The antibody Fv covered a patch of helices and loops on a DUF3572 domain-containing protein from an unclassified Hyphomicrobium. Small residues left the target's backbone accessible there, with charged side chains nearby and an acidic tail alongside. All structures and outcomes described here were model predictions, untested by experiment.

Target: MQSDRAESIGVSALLFLAGETDRLVRFLTLTGLGPAELRAESRSPRILAAVLEHLLQDESLLLVFCASDSVPPEDIAPARRLLAEIAGEIDDPEFSA

Starting design: VH: QVQLVQSGAEVKKPGESVKVSCKASGYTFTNYAIHWVRQAPGQGLEWMGWISPIDGDTQYNEKFKGRVTITADKSTSTAYMELSSLRSEDTAVYYCARLLYRRAYWGQGTTVTVSS VL: DIQMTQSPSSLSASVGDRVTITCKASQNINKFLAWYQQKPGKAPKLLISSASRLQSGVPSRFSGSGSGTDFTLTISSLQPEDFATYFCQQYLSDPLTFGQGTKVEIK

A model of the two together, with the target as the first chain:
Amino acid sequence: MQSDRAESIGVSALLFLAGETDRLVRFLTLTGLGPAELRAESRSPRILAAVLEHLLQDESLLLVFCASDSVPPEDIAPARRLLAEIAGEIDDPEFSA
Amino acid sequence: QVQLVQSGAEVKKPGESVKVSCKASGYTFTNYAIHWVRQAPGQGLEWMGWISPIDGDTQYNEKFKGRVTITADKSTSTAYMELSSLRSEDTAVYYCARLLYRRAYWGQGTTVTVSS
Amino acid sequence: DIQMTQSPSSLSASVGDRVTITCKASQNINKFLAWYQQKPGKAPKLLISSASRLQSGVPSRFSGSGSGTDFTLTISSLQPEDFATYFCQQYLSDPLTFGQGTKVEIK
């Protein structure tokens, strides 16, 4: 998995969540992220990894995303892992899964 | 451990500018926004803006429109806030912060005194 | 801009007292509210995020509640180290805004 593709999948997933208020609020509530933080850090590998982790924990939502954005479901976990590696675990110990 | 270390106190005259530095350590600098918040003596906290060091994107509080510039230097992991056309009411402690939902990290503060 | 109004602006209390501080937002901020503690000459310390999520290392006598526009910080049994100024802060949207603060003083 190349970093450009992982980033692209993460951005697409973030836009997918942001397209429906209930999905976005649930993501923010579960992760503890604020909307203002998300705007400031939306390109951060840390944030994009958190989005993909959220989808991986909700299979029905994951499959809706993958169908709507033509992303193979098998690509999501590798993309999350690469983004998390780029972000580094020591940056926010309470954030890492 | 995460640290934000700010430059030292400044004494300025009205009309001058001040540039405060904030050196970050203990984390990947480009992964987190840096916010600037000030506090006048005996007063509350006032948000000035943020910078995203990964791409240099910024957002400013409109109150400071045209007077505040926030920058970042990725090579030194340092953010800067410059406030121009200083007035006596700009006398405050200026903080840089990583204002995260799970863990907030604040610099020690930089006192800026503006007097004639 | 979203205004945050705290009440009271100050209070006097004794060790062991139950203290309640309120914060009102000018519009619905869901649960995107934080509480900070600040002692003289020090940077603010985050106590609570998401209206009720206690930060790691913060004593369990601190609690937060509310959603929408009305929020409460409670200290169940005030300790000597809790004499400080407390601020609420909304993080729904820019500009980020803080309440004016509540100073908790020894009686």

Residues were numbered sequentially along each chain, without an antibody numbering scheme. Each variant was made from the working design, the best so far, and compared with it.

The first variant combined N to D at heavy-chain position 31 with D to T at light-chain position 94, and was predicted to be strongly deleterious. Heavy-chain N31 in CDR-H1 had made a backbone hydrogen bond to target S44, and light-chain D94 in CDR-L3 a salt bridge to target R39. No reliable complex emerged, so losing that bridge and adding negative charge near the acidic tail were only possible causes.

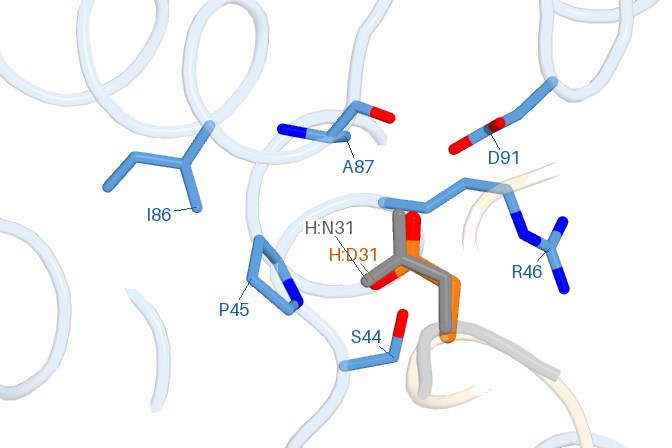
N to D at heavy-chain position 31, overlaid on the earlier pose, with the old side chain gray, the new one orange and target residues, including S44 and D91, blue. These views use one predicted model apiece and draw its polar contacts as dashes; the discussion ignores those that don't recur across predictions.

Two heavy-chain mutations, Y to R at position 32 and D to K at position 55, greatly reduced predicted binding. The tyrosine had hydrogen-bonded to target R46 and rested against target D91, while the CDR-H2 aspartate had grazed target R43. Both replacements put positive charge near arginines, suggesting repulsion, although the variant could not be placed with confidence.

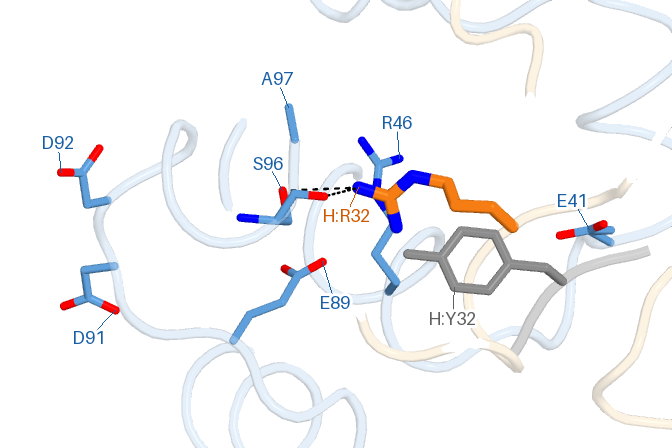
Y to R at heavy-chain position 32, with target E41, R46 and D91.

Pairing T to R at heavy-chain position 28 with F to W at light-chain position 32 was expected to enhance affinity greatly, and this became the working design. The threonine had lacked a steady partner, whereas the arginine reached target A87, G88 and D92, bringing positive charge to the acidic tail. In CDR-L1, tryptophan kept the phenylalanine's contacts with target L28 and P35, offering these nonpolar residues a broader ring. The pose also shifted, and heavy-chain N31 gained a backbone hydrogen bond to target R46. Neither mutation could be credited alone.

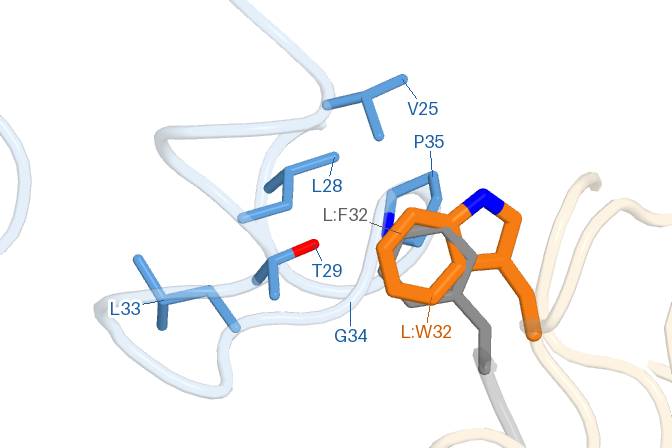
F to W at light-chain position 32, with target L28, G34 and P35.

A variant with R to D at heavy-chain position 28, Y to F at light-chain position 91 and S to P at light-chain position 93 came out far behind in the prediction. It gave no dependable pose. Aspartate may have been repelled by target D92, while proline, replacing a serine that skimmed target R39, may have distorted the backbone through which light-chain Y91 bonded to target A36.

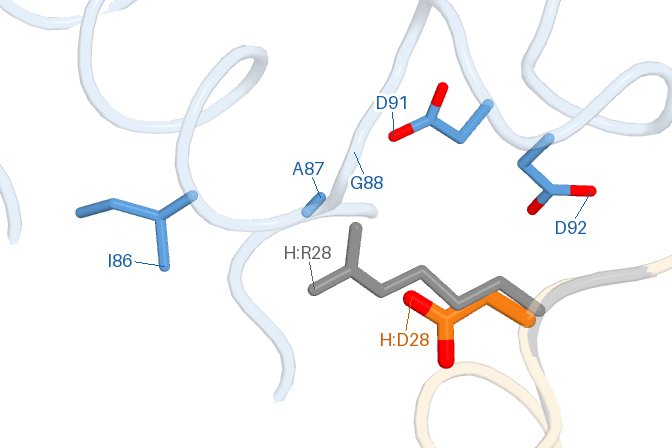
R to D at heavy-chain position 28, overlaid on the earlier pose, with target A87, G88 and D92.

Changing Y to N at position 27 and L to Y at position 100, both in the heavy chain, was predicted to weaken binding. Position 27 lost its faint contact with the target's tail, and position 100, in CDR-H3, exchanged target E37 for R46 and F95. Heavy-chain R28 and N31 also let go of target D92 while gaining neighboring helix contacts, apparently an unfavorable trade overall.

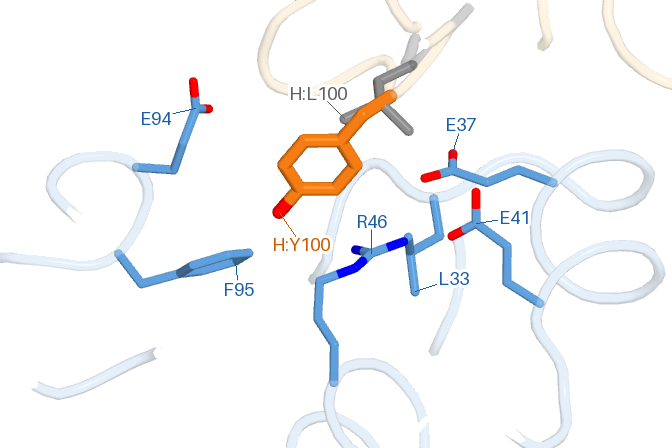
L to Y at heavy-chain position 100, with target E37, R46 and F95.

Predicted binding fell sharply with three heavy-chain mutations: G to V at position 26, Y to R at position 27 and R to A at position 102. The first two sites had only brushed the tail, but heavy-chain R102 had hydrogen-bonded to the backbone of target T31 and lain against G32. An alanine side chain could not supply that bond, though without a trustworthy pose the cause stayed uncertain.

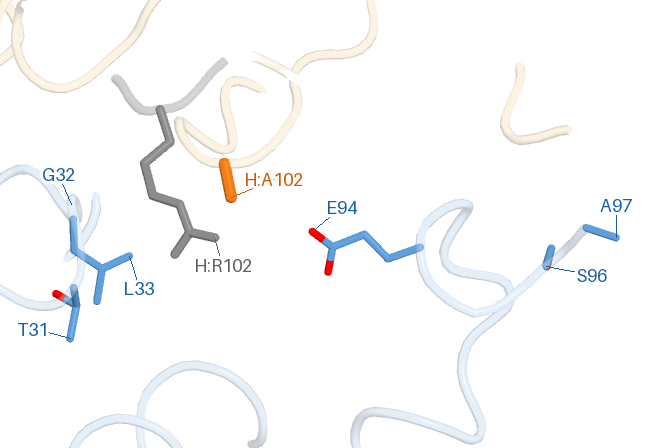
R to A at heavy-chain position 102, with target T31 and G32.

The combination of A to G at heavy-chain position 33 and L to I at light-chain position 92 was predicted to be highly deleterious. The alanine had nestled against target E41 and the leucine against target P35, with backbone hydrogen bonds to E41 and R39, respectively. No convincing complex was obtained. Glycine's flexibility or isoleucine's branching close to the backbone might have unsettled these loops.

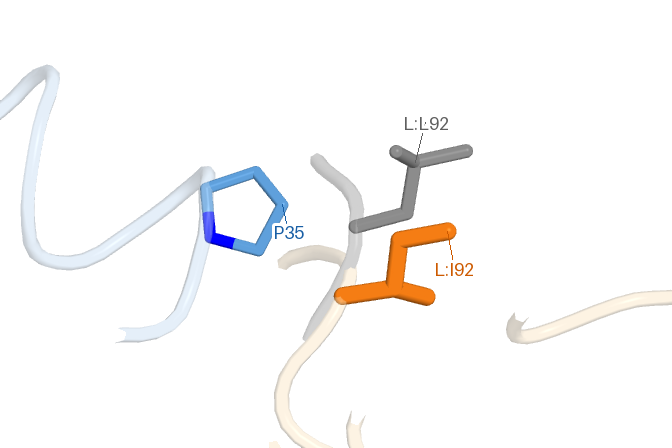
L to I at light-chain position 92, with target P35.

A variant carrying L to H at heavy-chain position 100, Y to H at heavy-chain position 101 and L to D at light-chain position 92 came out ahead in the prediction and became the working design. Heavy-chain H100 left target E37 and hydrogen-bonded to the backbone of target A97. Where tyrosine had made only glancing contact, heavy-chain H101 settled against target G32 and L33 and hydrogen-bonded to E37 and the T31 backbone. A compact ring able to donate and accept hydrogen bonds plausibly suited this polar site. Light-chain D92 kept the backbone bond to target R39 but lost the contact with P35.

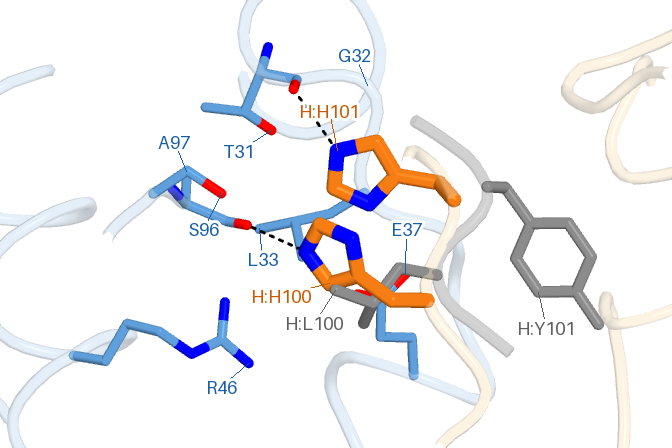
L to H and Y to H at heavy-chain positions 100 and 101, with target T31, E37 and A97.

Introducing A to F at heavy-chain position 33 and Y to R at light-chain position 91 was expected to reduce affinity severely. The alanine had sat against target A40 and E41, probably leaving little room for a ring, and the tyrosine had covered target G34. Crowding and lost aromatic packing were plausible explanations, but the variant had no reliable pose.

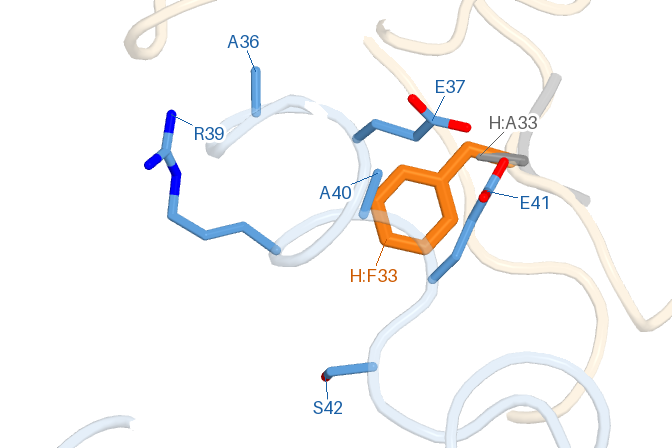
A to F at heavy-chain position 33, overlaid on the earlier pose, with target A40 and E41.

With Y to L at heavy-chain position 27 and S to D at heavy-chain position 52, predicted binding was much reduced. The tyrosine's contact with target E94 gave way to a faint one with I90. The serine had hydrogen-bonded to the backbone of target A40, whereas aspartate, normally unable to donate such a bond, found no steady partner. The pose shifted, and heavy-chain R28 and N31 lost hydrogen bonds too.

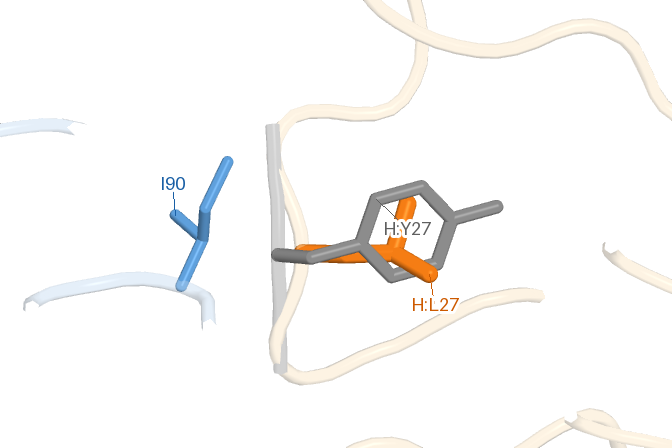
Y to L at heavy-chain position 27, with the old binder overlaid on the new pose beside target I90.

The heavy-chain mutations G to R at position 26, R to G at position 28 and I to N at position 54 together fell far behind in the prediction. Glycine lost the arginine's hydrogen bonds to target I86 and D92, and the new arginine made no lasting contact, suggesting that placement mattered beyond charge alone. Asparagine touched target S44 instead of R43 and P45, which had offered the isoleucine nonpolar surface.

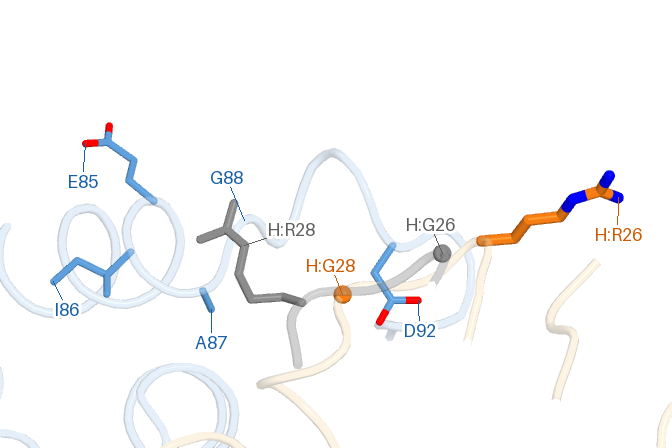
G to R and R to G at heavy-chain positions 26 and 28, with target I86, A87 and D92.

S to T at heavy-chain position 52, together with R to Y at heavy-chain position 103, was predicted to be deleterious. Threonine still touched target A40 but lacked the serine's hydrogen bond, and tyrosine met target E94 without the arginine's salt bridge. Simple contact seemed a poor substitute for these polar interactions.

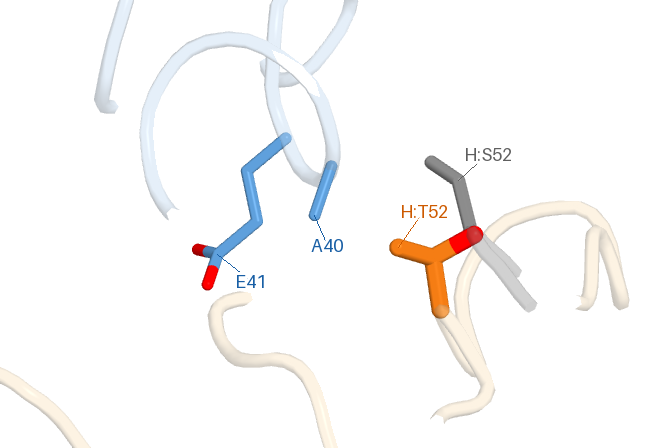
S to T at heavy-chain position 52, with target A40 and E41.

Predicted binding improved with D to V at light-chain position 92 and S to E at light-chain position 93, and both entered the working design. Position 92 exchanged its backbone bond to target R39 for one to the backbone of A36, which the glutamate only grazed. Heavy-chain R103 also gained packing against target E94. These small changes did not clearly explain the gain.

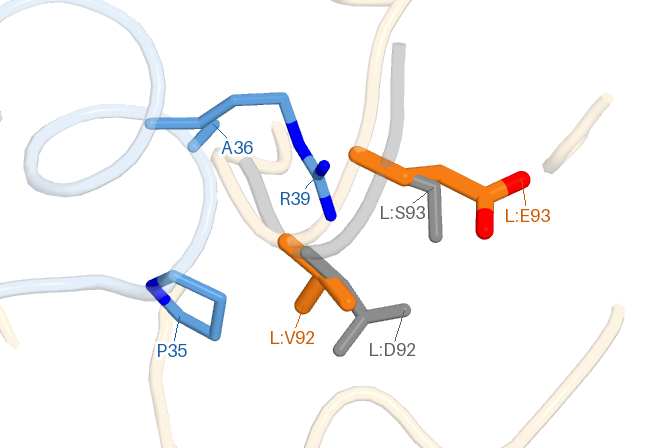
D to V and S to E at light-chain positions 92 and 93, with target P35, A36 and R39.

Combining Y to W at heavy-chain position 32 with Y to T at light-chain position 91 was predicted to weaken binding. Tryptophan retained contact with target R46 but not E41. Threonine preserved the backbone bond to target A36 but lost the ring's contacts with G34 and E37, presumably because it was too short. The hydrogen bond from heavy-chain S52 to target A40 also disappeared.

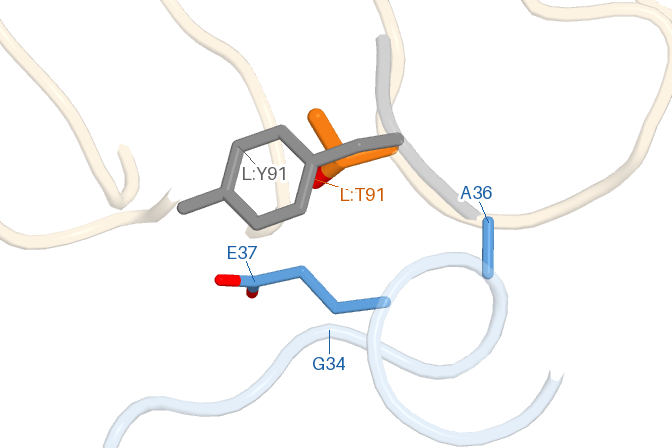
Y to T at light-chain position 91, with target G34, A36 and E37.

A variant with H to S at heavy-chain position 101 and S to F at light-chain position 50 came out behind in the prediction. Of the histidine's network, serine kept only the backbone bond to target E37. The CDR-L2 phenylalanine reached target T29, where its predecessor had merely brushed G32, but this and other new contacts apparently did not compensate.

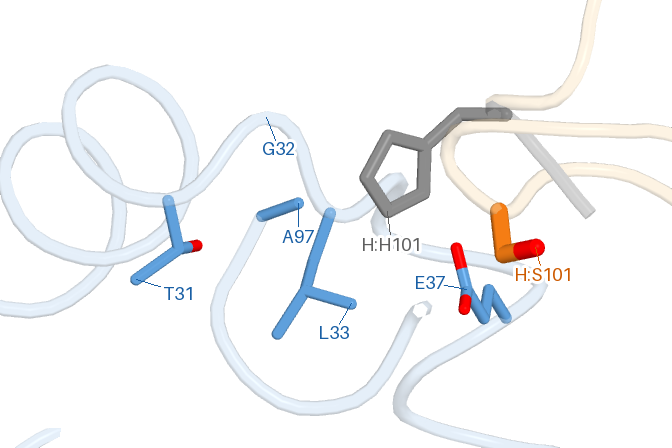
H to S at heavy-chain position 101, with target T31, G32, L33 and E37.

The best design overall was therefore the one that introduced light-chain V92 and E93, retaining light-chain W32 and heavy-chain R28, H100 and H101. Its predicted binding was far better than that of the starting design, and its interface was modelled with confidence.

Final design: VH: QVQLVQSGAEVKKPGESVKVSCKASGYRFTNYAIHWVRQAPGQGLEWMGWISPIDGDTQYNEKFKGRVTITADKSTSTAYMELSSLRSEDTAVYYCARLHHRRAYWGQGTTVTVSS VL: DIQMTQSPSSLSASVGDRVTITCKASQNINKWLAWYQQKPGKAPKLLISSASRLQSGVPSRFSGSGSGTDFTLTISSLQPEDFATYFCQQYVEDPLTFGQGTKVEIK

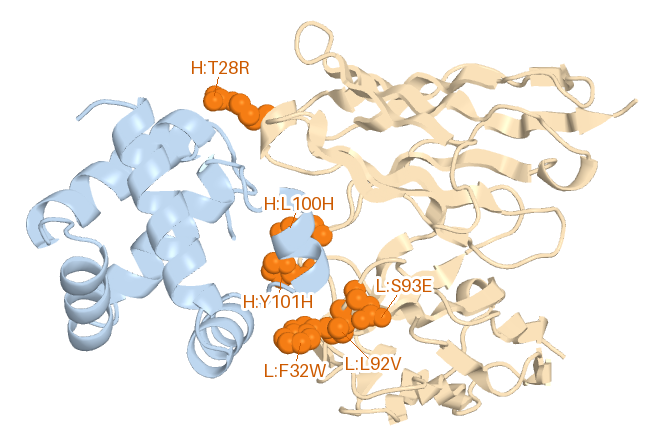
The final complex, with the target pale blue, the binder pale orange and side chains that differed from the start as orange spheres.

Against this target, the predictions favored aromatic side chains at light-chain positions 32 and 91 over the surface around target G34, and a compact hydrogen-bonding ring at heavy-chain position 101 between target T31 and E37. They also favored heavy-chain R28, S52 and H100 bonding to the target's backbone, R103 pairing with target E94, and nonpolar I54 beside target P45. Heavy-chain N31, aromatic Y32 and small A33 held target E41 and R46. Disfavored variants put acids at heavy-chain positions 28, 31 or 52, placed positive charge near the target's arginines, resized heavy-chain A33, or traded polar bonds for simple contact. Because mutations always came in groups, each single-position preference remained an inference.